Design review of a minibinder against an SseB family protein

The target is an SseB family protein from Carbonactinospora thermoautotrophica, possibly a single domain of it.

Target sequence: MPDVFSVRPEPSSEAPQAGGVEPIVGEAALFYRGEGDGQRLVEAFRVSRVVLQVLEDPLRIVTLPVRGLSWVPVFTDPEGLARFLRARGEGDREARFVTVSGAHVLDVYLPALPGPMGVVVDPLSRSPVVLPPVSGIVPEEIAVDVTGRRVRPASR

Starting binder sequence: MKLTKEEIEKGIKEYERLFKEYRENEPDIESLLAILEILSYLYENASPKQQKFIYKKLFKRRR

A model of the two together, with the target as the first chain:
């Protein structure tokens, strides 16, 4: 009577691990204890994997405009992104996201975006990291303290 | 035009206060945006030299 093709279910591997293991998480904890510094934060961010929401057709990165600067929200795990979207009233929509290194965000994505752009890591977590668009964090060509402040969001 | 040194330091202290309150309470969008607004305001109204000063005050190791 047993099935001819009976297959024992294997315990599933979860998607890439959630939360708390990327280098930026540990370094942020040290920083809030007074034991790290901004350079260590940036170096840890650059080697960390993060997810960020994108829109397609054309491919666009979701940003948070705040006065004369904008901020790219990035997350050390997909559940953080999901919580952020729910808090914004967007939890029922299908969301597209990409996984990239922090270095890719800083060196590739930010230079392609209009206006001064910083990064906020794990917004709505208890330990967010705010990375302003300045020398030592972003490439000099887009650092506001090198190029002077430029506001281009509505400019064509 | 440029903020005074006193205005910059006051803004830094306000940023640190809001950030501390944020971390001590249940995270919410409005509190997060208030933190980003202070920092955006400081960078929006600071000279390049003052912007480097803000970075050092917020991101250097405490001893």
């Amino acid at each position: 009577m047993p099935d001819v093709f009976s297959v024992r279910p294997e315990p599933s591997s979860e998607a890439p691990q959630a939360g708390g293991v990327e280098p930026i998480v540990g370094e942020a904890a040290l920083f809030y204890r007074g034991e790290g510094d901004g350079q260590r934060l940036v170096e840890a961010f650059r080697v960390s994997r993060v997810v960020l929401q994108v829109l397609e057709d054309p491919l666009r990165i979701v940003t948070l405009p705040v006065r004369g600067l904008s901020w790219v929200p990035v997350f050390t795990d997909p559940e953080g992104l999901a919580r952020f979207l729910r808090a914004r009233g967007e939890g029922d929509r299908e969301a597209r996201f990409v996984t990239v290194s922090g270095a890719h965000v800083l060196d590739v994505y930010l230079p392609a975006l209009p206006g001064p752009m910083g990064v906020v890591v794990d917004p709505l977590s208890r330990s967010p990291v705010v990375l302003p668009p300045v020398s030592g964090i972003v490439p000099e060509e887009i650092a506001v303290d090198v190029t002077g402040r430029r506001v281009r969001p509505a400019s064509r | 035009m440029k903020l005074t040194k006193e205005e910059i330091e006051k803004g830094i202290k306000e940023y640190e206060r809001l950030f501390k309150e944020y971390r001590e309470n249940e995270p919410d969008i409005e509190s997060l945006l208030a933190i980003l607004e202070i920092l955006s305001y400081l960078y929006e109204n600071a000279s390049p030299k003052q912007q480097k000063f803000i970075y050092k005050k917020l991101f250097k190791r405490r001893r």

All structures and binding effects here are model predictions, and experiments might show otherwise.

The first mutant carries D28W and E37Y, which are predicted to strongly disfavor binding relative to the starting design. That design remains the template, meaning the best binder so far. Its loop residue Asp28 only grazes target Leu124, while Glu37 in helix 2 forms a salt bridge with target Arg67. Tyrosine cannot supply that charge, but the mutant has no reliable placement on the target, so neither edit can be singled out.

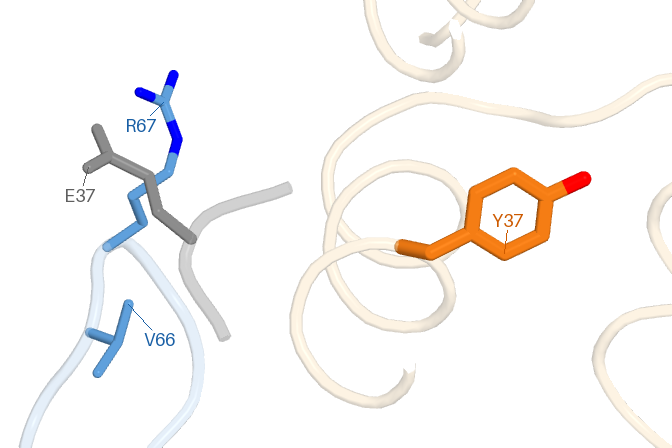
E37Y near target Val66 and Arg67, laid onto the earlier design's pose, with the old side chain gray, the new one orange and target residues blue. Throughout, dashed lines are the polar contacts of just the one model drawn; the text counts only contacts that most of the models share.

Q51K and R61P may leave the binder about as potent as the template, which is kept. In helix 3, Lys51 still lies against target Val144 and Asp145 but loses the glutamine's hydrogen bond to the Asp145 backbone. In the C-terminal tail, Pro61 rests on target Gly34, Gly36 and Asp37, a loop that arginine hardly reached. The gain and loss may cancel, or both may be minor.

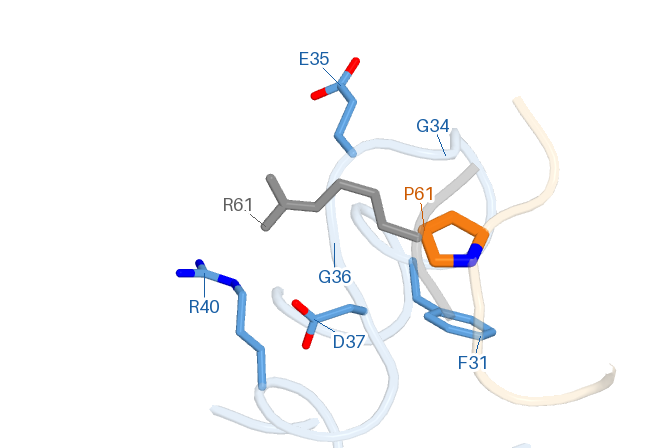
R61P beside the target loop from Gly34 to Asp37.

Between the template and a mutant with L32M, L39Y, Y41W and E44Q, all in helix 2, the better predicted binder is the template. Met32 trades target Leu124 for Pro128, and Tyr39 reaches beyond target Trp71 to Val130 and Pro132. However, Trp41 loses the tyrosine's contact with target Arg67, and Gln44 gives up a salt bridge to that arginine, bonding instead to the target's Gly68 backbone and Arg150. The looser hold on Arg67 is a plausible cost.

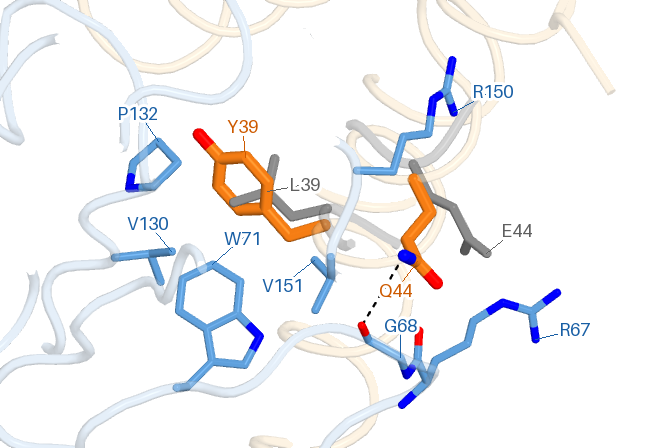
E44Q and L39Y with target Arg67, Gly68, Trp71, Val130, Pro132 and Arg150.

E26Q, P27E, D28W and S40Y together are expected to weigh heavily against binding, and the mutant finds no dependable docking position. In the template, Pro27 rests on target Leu124 and Arg126, flanked by the lightly engaged Glu26 and Asp28. Ser40 hydrogen-bonds to the target's Val66 backbone and to Trp71, where a tyrosine ring may not fit. D28W, shared with the first mutant, is also suspect.

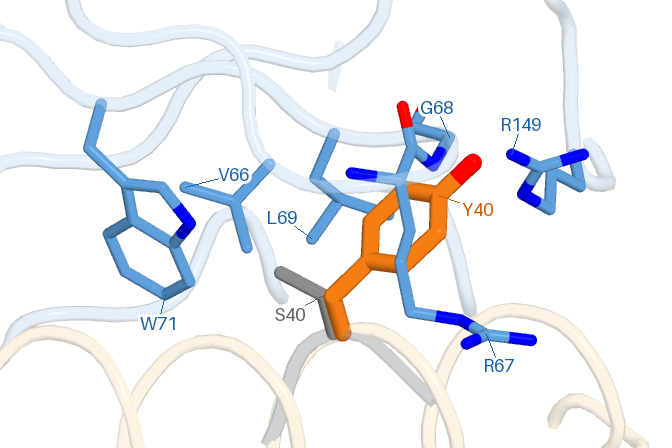
S40Y laid onto the earlier design's pose, near target Val66, Arg67, Leu69 and Trp71.

L36P and K52E are predicted to make the binder far less potent, again without a credible bound arrangement. The template's Leu36 covers a hydrophobic patch of target Val66, Trp71 and Val130, and its Lys52 pairs with target Asp145. Proline probably disrupts helix 2, while glutamate would put like charges together. Either could explain the result.

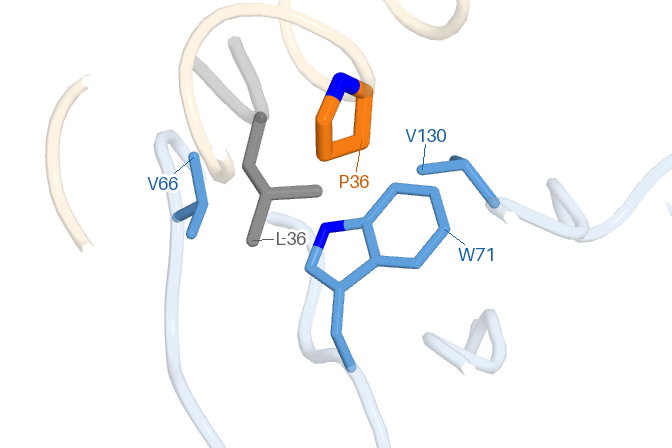
L36P with target Val66, Trp71 and Val130.

Of the template and a mutant with K2Y, F19M, Y55A and L58I, the mutant is the better predicted binder and becomes the new template. Met19 in helix 1 keeps target Pro128 but lets go of Tyr32. Ala55 in helix 3 gives up most of the tyrosine's contact with target Val134 and Ile137. Position 2 stays off the interface, and position 58 still only brushes target Phe31. Elsewhere, binder Phe59 gains target Leu131 and Ile137, and binder Ile29 reaches target Phe84. Removing bulk may let neighbors settle closer, though no edit is isolated.

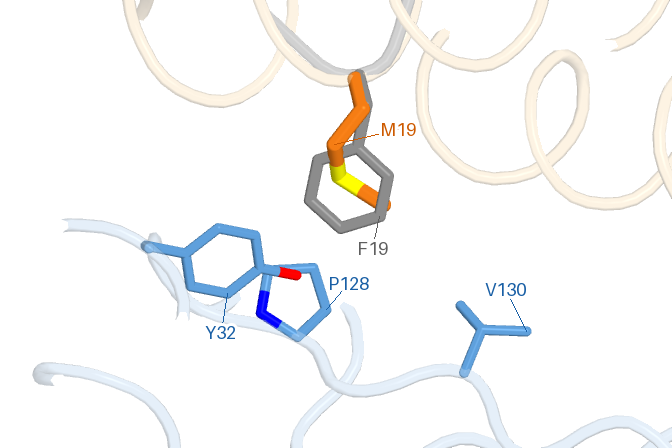
F19M with target Tyr32, Pro128 and Val130.

Y43M and Q51N favor binding in the model, and both are carried forward. Met43 in helix 2 keeps the tyrosine's contacts with target Leu69 and Pro132 but not Val134. Asn51 stays against target Val144 and Asp145 without the backbone hydrogen bond. A flexible methionine may suit this nonpolar surface, but the contacts mostly thin out and do not explain the gain.

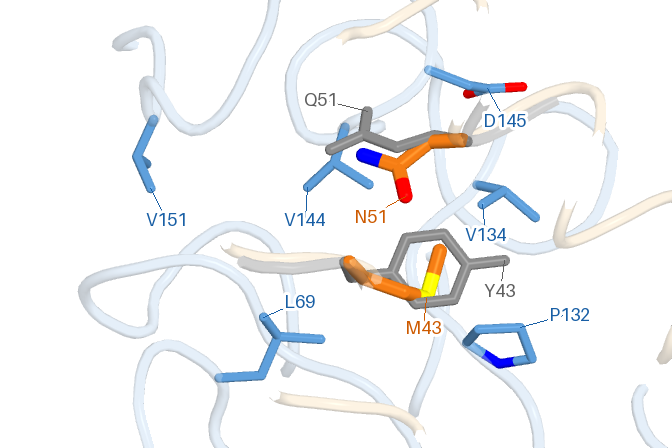
Y43M and Q51N with target Leu69, Pro132, Val134, Val144 and Asp145.

P27I and K52R should leave predicted potency about the same, so the template stands. Ile27 meets target Leu124 and Arg126 as proline does. Arg52 preserves the salt bridge with target Asp145 and adds a hydrogen bond to its backbone. Both edits keep the local chemistry, which probably explains the tolerance.

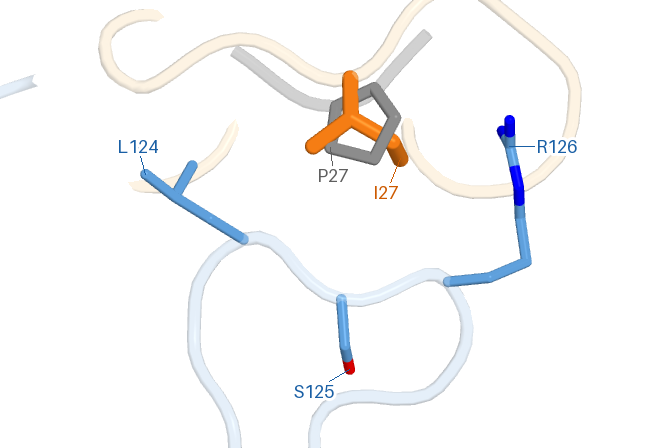
P27I with target Leu124, Ser125 and Arg126.

Against a mutant with Y22A, P27L, M43Y and A55M, the template is by far the better predicted binder. Ala22 in helix 1 loses the tyrosine's hydrogen bonds to the backbone of target Leu124 and Ser125, along with its contact with Pro128. Binder Arg23 also loses its bonds to that loop, and Leu27 shifts from target Arg126 to Pro128. Tyr43 extends to target Val134 and Val144, and Met55 to Ser135 and Ile137. That extra contact apparently cannot compensate for the lost polar anchoring.

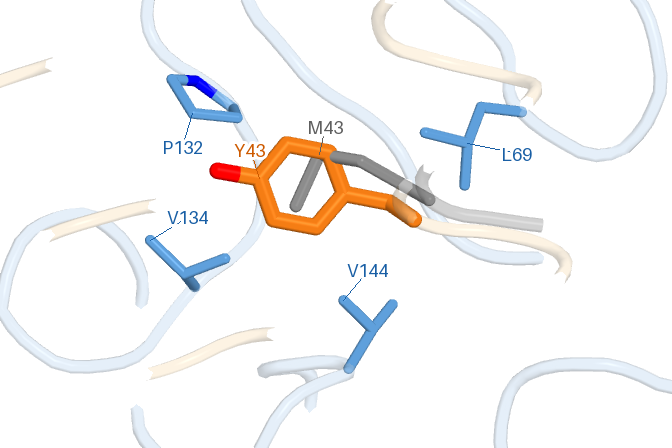
M43Y with target Leu69, Pro132, Val134 and Val144.

S40V and P48Y have a neutral predicted influence on binding and are not kept. Val40 replaces the serine's hydrogen bonds with nonpolar contact across target Val66, Arg67, Leu69 and Trp71. Tyr48 in helix 3 spreads from target Asp145 onto Val146 and Thr147. The serine hydroxyl thus seems dispensable when another small, uncharged side chain takes its place.

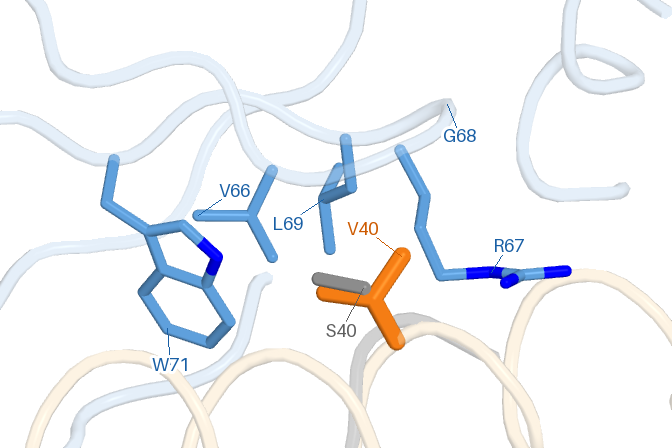
S40V with target Val66, Arg67, Gly68, Leu69 and Trp71.

F59L and R61P are expected to make the binder more potent, and this mutant takes over as template. Leu59, at the end of helix 3, sheds the phenylalanine's contacts with target Gly38, Leu41, Val42, Leu131 and Ile137, and makes a backbone hydrogen bond with Gly38. Pro61 lies on target Phe31, Gly34, Glu35 and Asp37, where arginine had no stable contact, and binder Arg62 gains a backbone bond to target Phe31. Since R61P brought no gain alongside Q51K, the benefit may depend on Leu59 or the intervening edits helping the tail to seat.

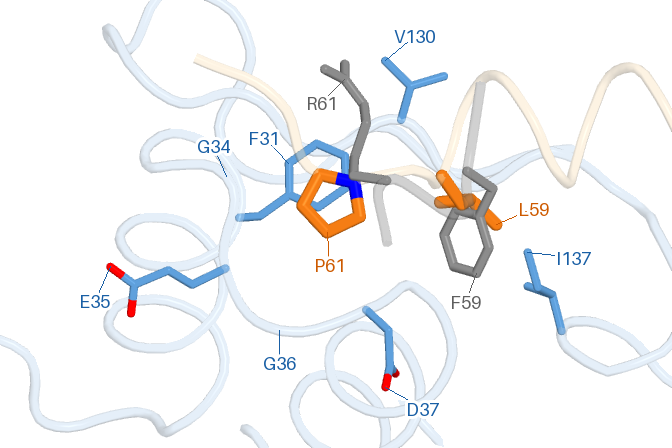
F59L and R61P with target Phe31, Gly34 to Asp37, Val130 and Ile137.

Between the template and a Y2F, E37S mutant, neither is predicted to bind better, and the template is kept. Position 2 remains clear of the target. Ser37 replaces the salt bridge to target Arg67 with a hydrogen bond. Lost charge at position 37 is therefore unlikely to explain the first mutant by itself, leaving tyrosine's bulk or D28W as likelier causes.

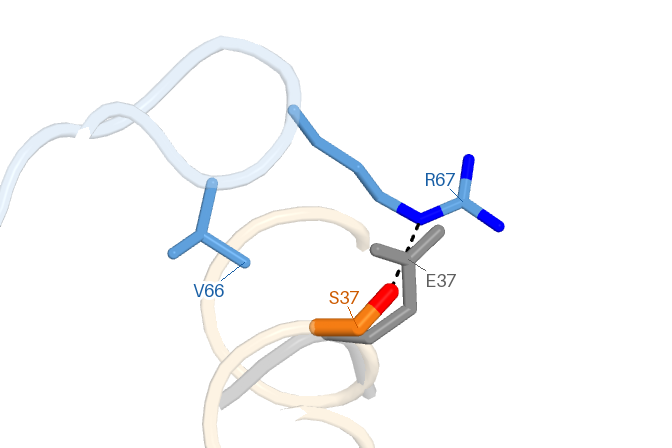
E37S with target Val66 and Arg67.

E26G, K52R, K60T and R63Q are neutral for predicted binding, leaving the template unchanged. Gly26 forfeits the salt bridge that Glu26 now makes with target Arg126. Arg52 keeps the pairing with target Asp145 and swaps a hydrogen bond to Ser135 for one to the Asp145 backbone. In the tail, Thr60 skims target Phe31 as lysine did, and Gln63 loosens the contact with target Arg33. These edge contacts appear expendable.

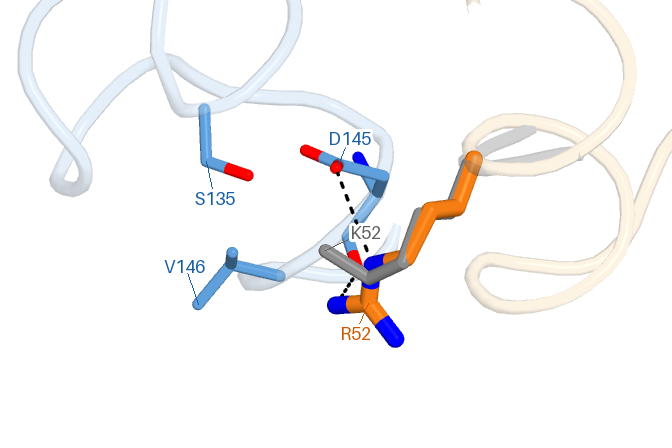
K52R with target Ser135, Asp145 and Val146.

E26D and E44R may render the binder roughly equal in potency to the template, which stays. Asp26 preserves the salt bridge with target Arg126. Arg44 keeps the hydrogen bond to the target's Gly68 backbone, but loses the bridge to Arg67 and sits near the like-charged Arg150. Binder Glu37 loses its bridge too. Tolerance of all this suggests that lost charge pairing does not by itself explain the earlier mutant containing E44Q.

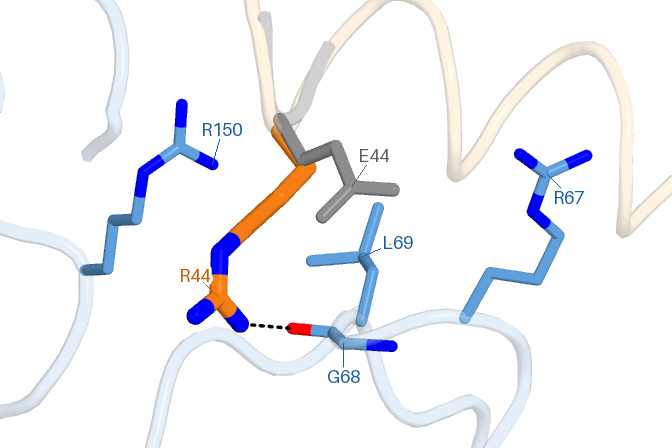
E44R with target Arg67, Gly68, Leu69 and Arg150.

Of the template and a Y22V, N51Y mutant, the template is the better predicted binder. Val22 cannot make the tyrosine's hydrogen bonds and only grazes target Ser125, Arg126 and Pro128. Tyr51 keeps target Val144 and Asp145 and adds a hydrogen bond to Arg150, while binder Glu44 loses target Gly68. Both mutants lacking Tyr22 fare worse, which points to that residue as an anchor, though it never changes alone.

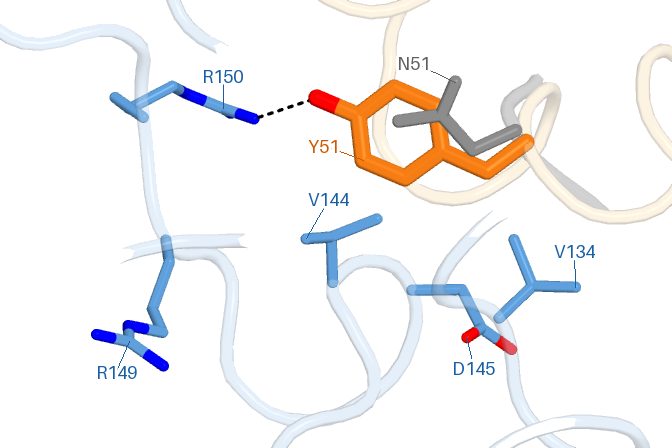
N51Y with target Val134, Val144, Asp145, Arg149 and Arg150.

M1R, S40D, L59R and K60L strongly disfavor binding in the model and are discarded. Asp40 still hydrogen-bonds to target Trp71, but loses the bond to the Val66 backbone and puts a charge against Val66 and Leu69. Arg59 keeps the backbone bond to target Gly38 while bringing another charge against Ile137. Position 1 stays off the target, and position 60 hardly meets it. Charges in nonpolar surroundings are the likely penalty.

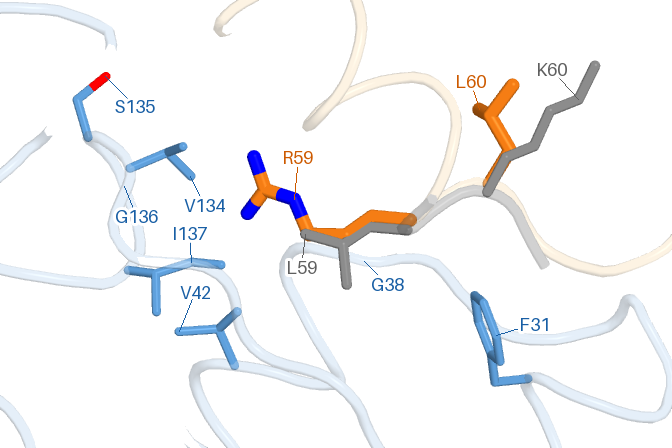
L59R and K60L with target Phe31, Gly38, Val42 and Ile137.

I58D and L59F are predicted to make the binder less potent, so the template holds. Asp58 places a carboxylate near target Phe31, Val130 and Pro132, where isoleucine only brushed Phe31. Phe59 regains target Val42 and Ile137, but the backbone bonds from binder residues 59 and 62 to target Gly38 and Phe31 disappear. The ring may unseat the tail, or the aspartate may suit its nonpolar neighbors poorly.

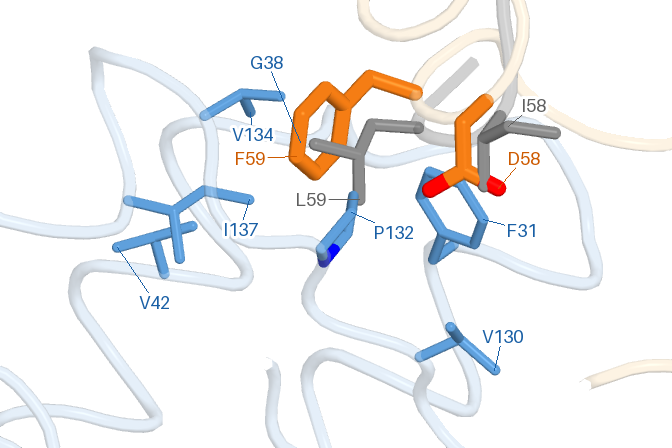
L59F and I58D with target Phe31, Gly38, Val42, Val130, Pro132 and Ile137.

The best design overall carries K2Y, F19M, Y43M, Q51N, Y55A, L58I, F59L and R61P. It is predicted to bind far better than the starting design, with a confidently modelled interface.

Final binder sequence: MYLTKEEIEKGIKEYERLMKEYRENEPDIESLLAILEILSYLMENASPKQNKFIAKKILKPRR

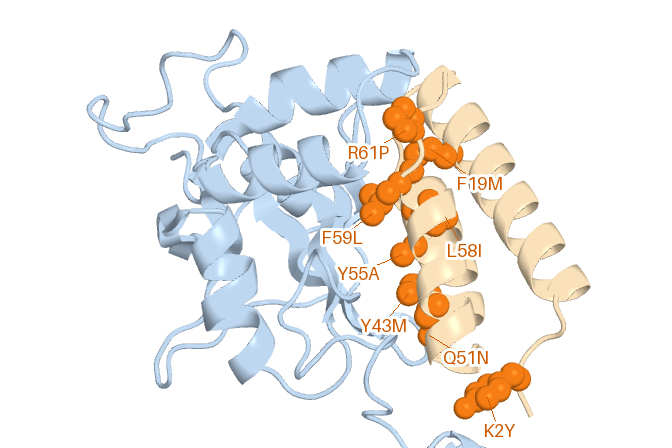
The final complex, with the target pale blue, the binder pale orange and side chains that differ from the start as orange spheres.

The predictions favor a binder that holds the target's Leu124 to Pro128 loop through hydrogen bonds from Tyr22 and Arg23, supported by a nonpolar residue at position 27. Helix 2 should cover target Val66, Leu69, Trp71, Val130 and Pro132 with the binder's hydrophobic Leu36, Leu39 and Met43, plus a small, uncharged residue at position 40. Lysine or arginine at position 52 suits target Asp145. Modest side chains at positions 51, 55 and 59, together with Pro61, accompany the gains and may help the binder's tail lie against target Phe31 to Gly38. The salt bridges from binder positions 26, 37 and 44 appear replaceable.

The predictions argue against shrinking binder Tyr22, or introducing tryptophan at 28, proline at 36, tyrosine at 40, an acid at 52, or charges at 40, 58 and 59. Each of these warnings comes from combined edits, so the individual blame is inferred. Extra contact from larger side chains does not by itself signal better predicted binding to this target.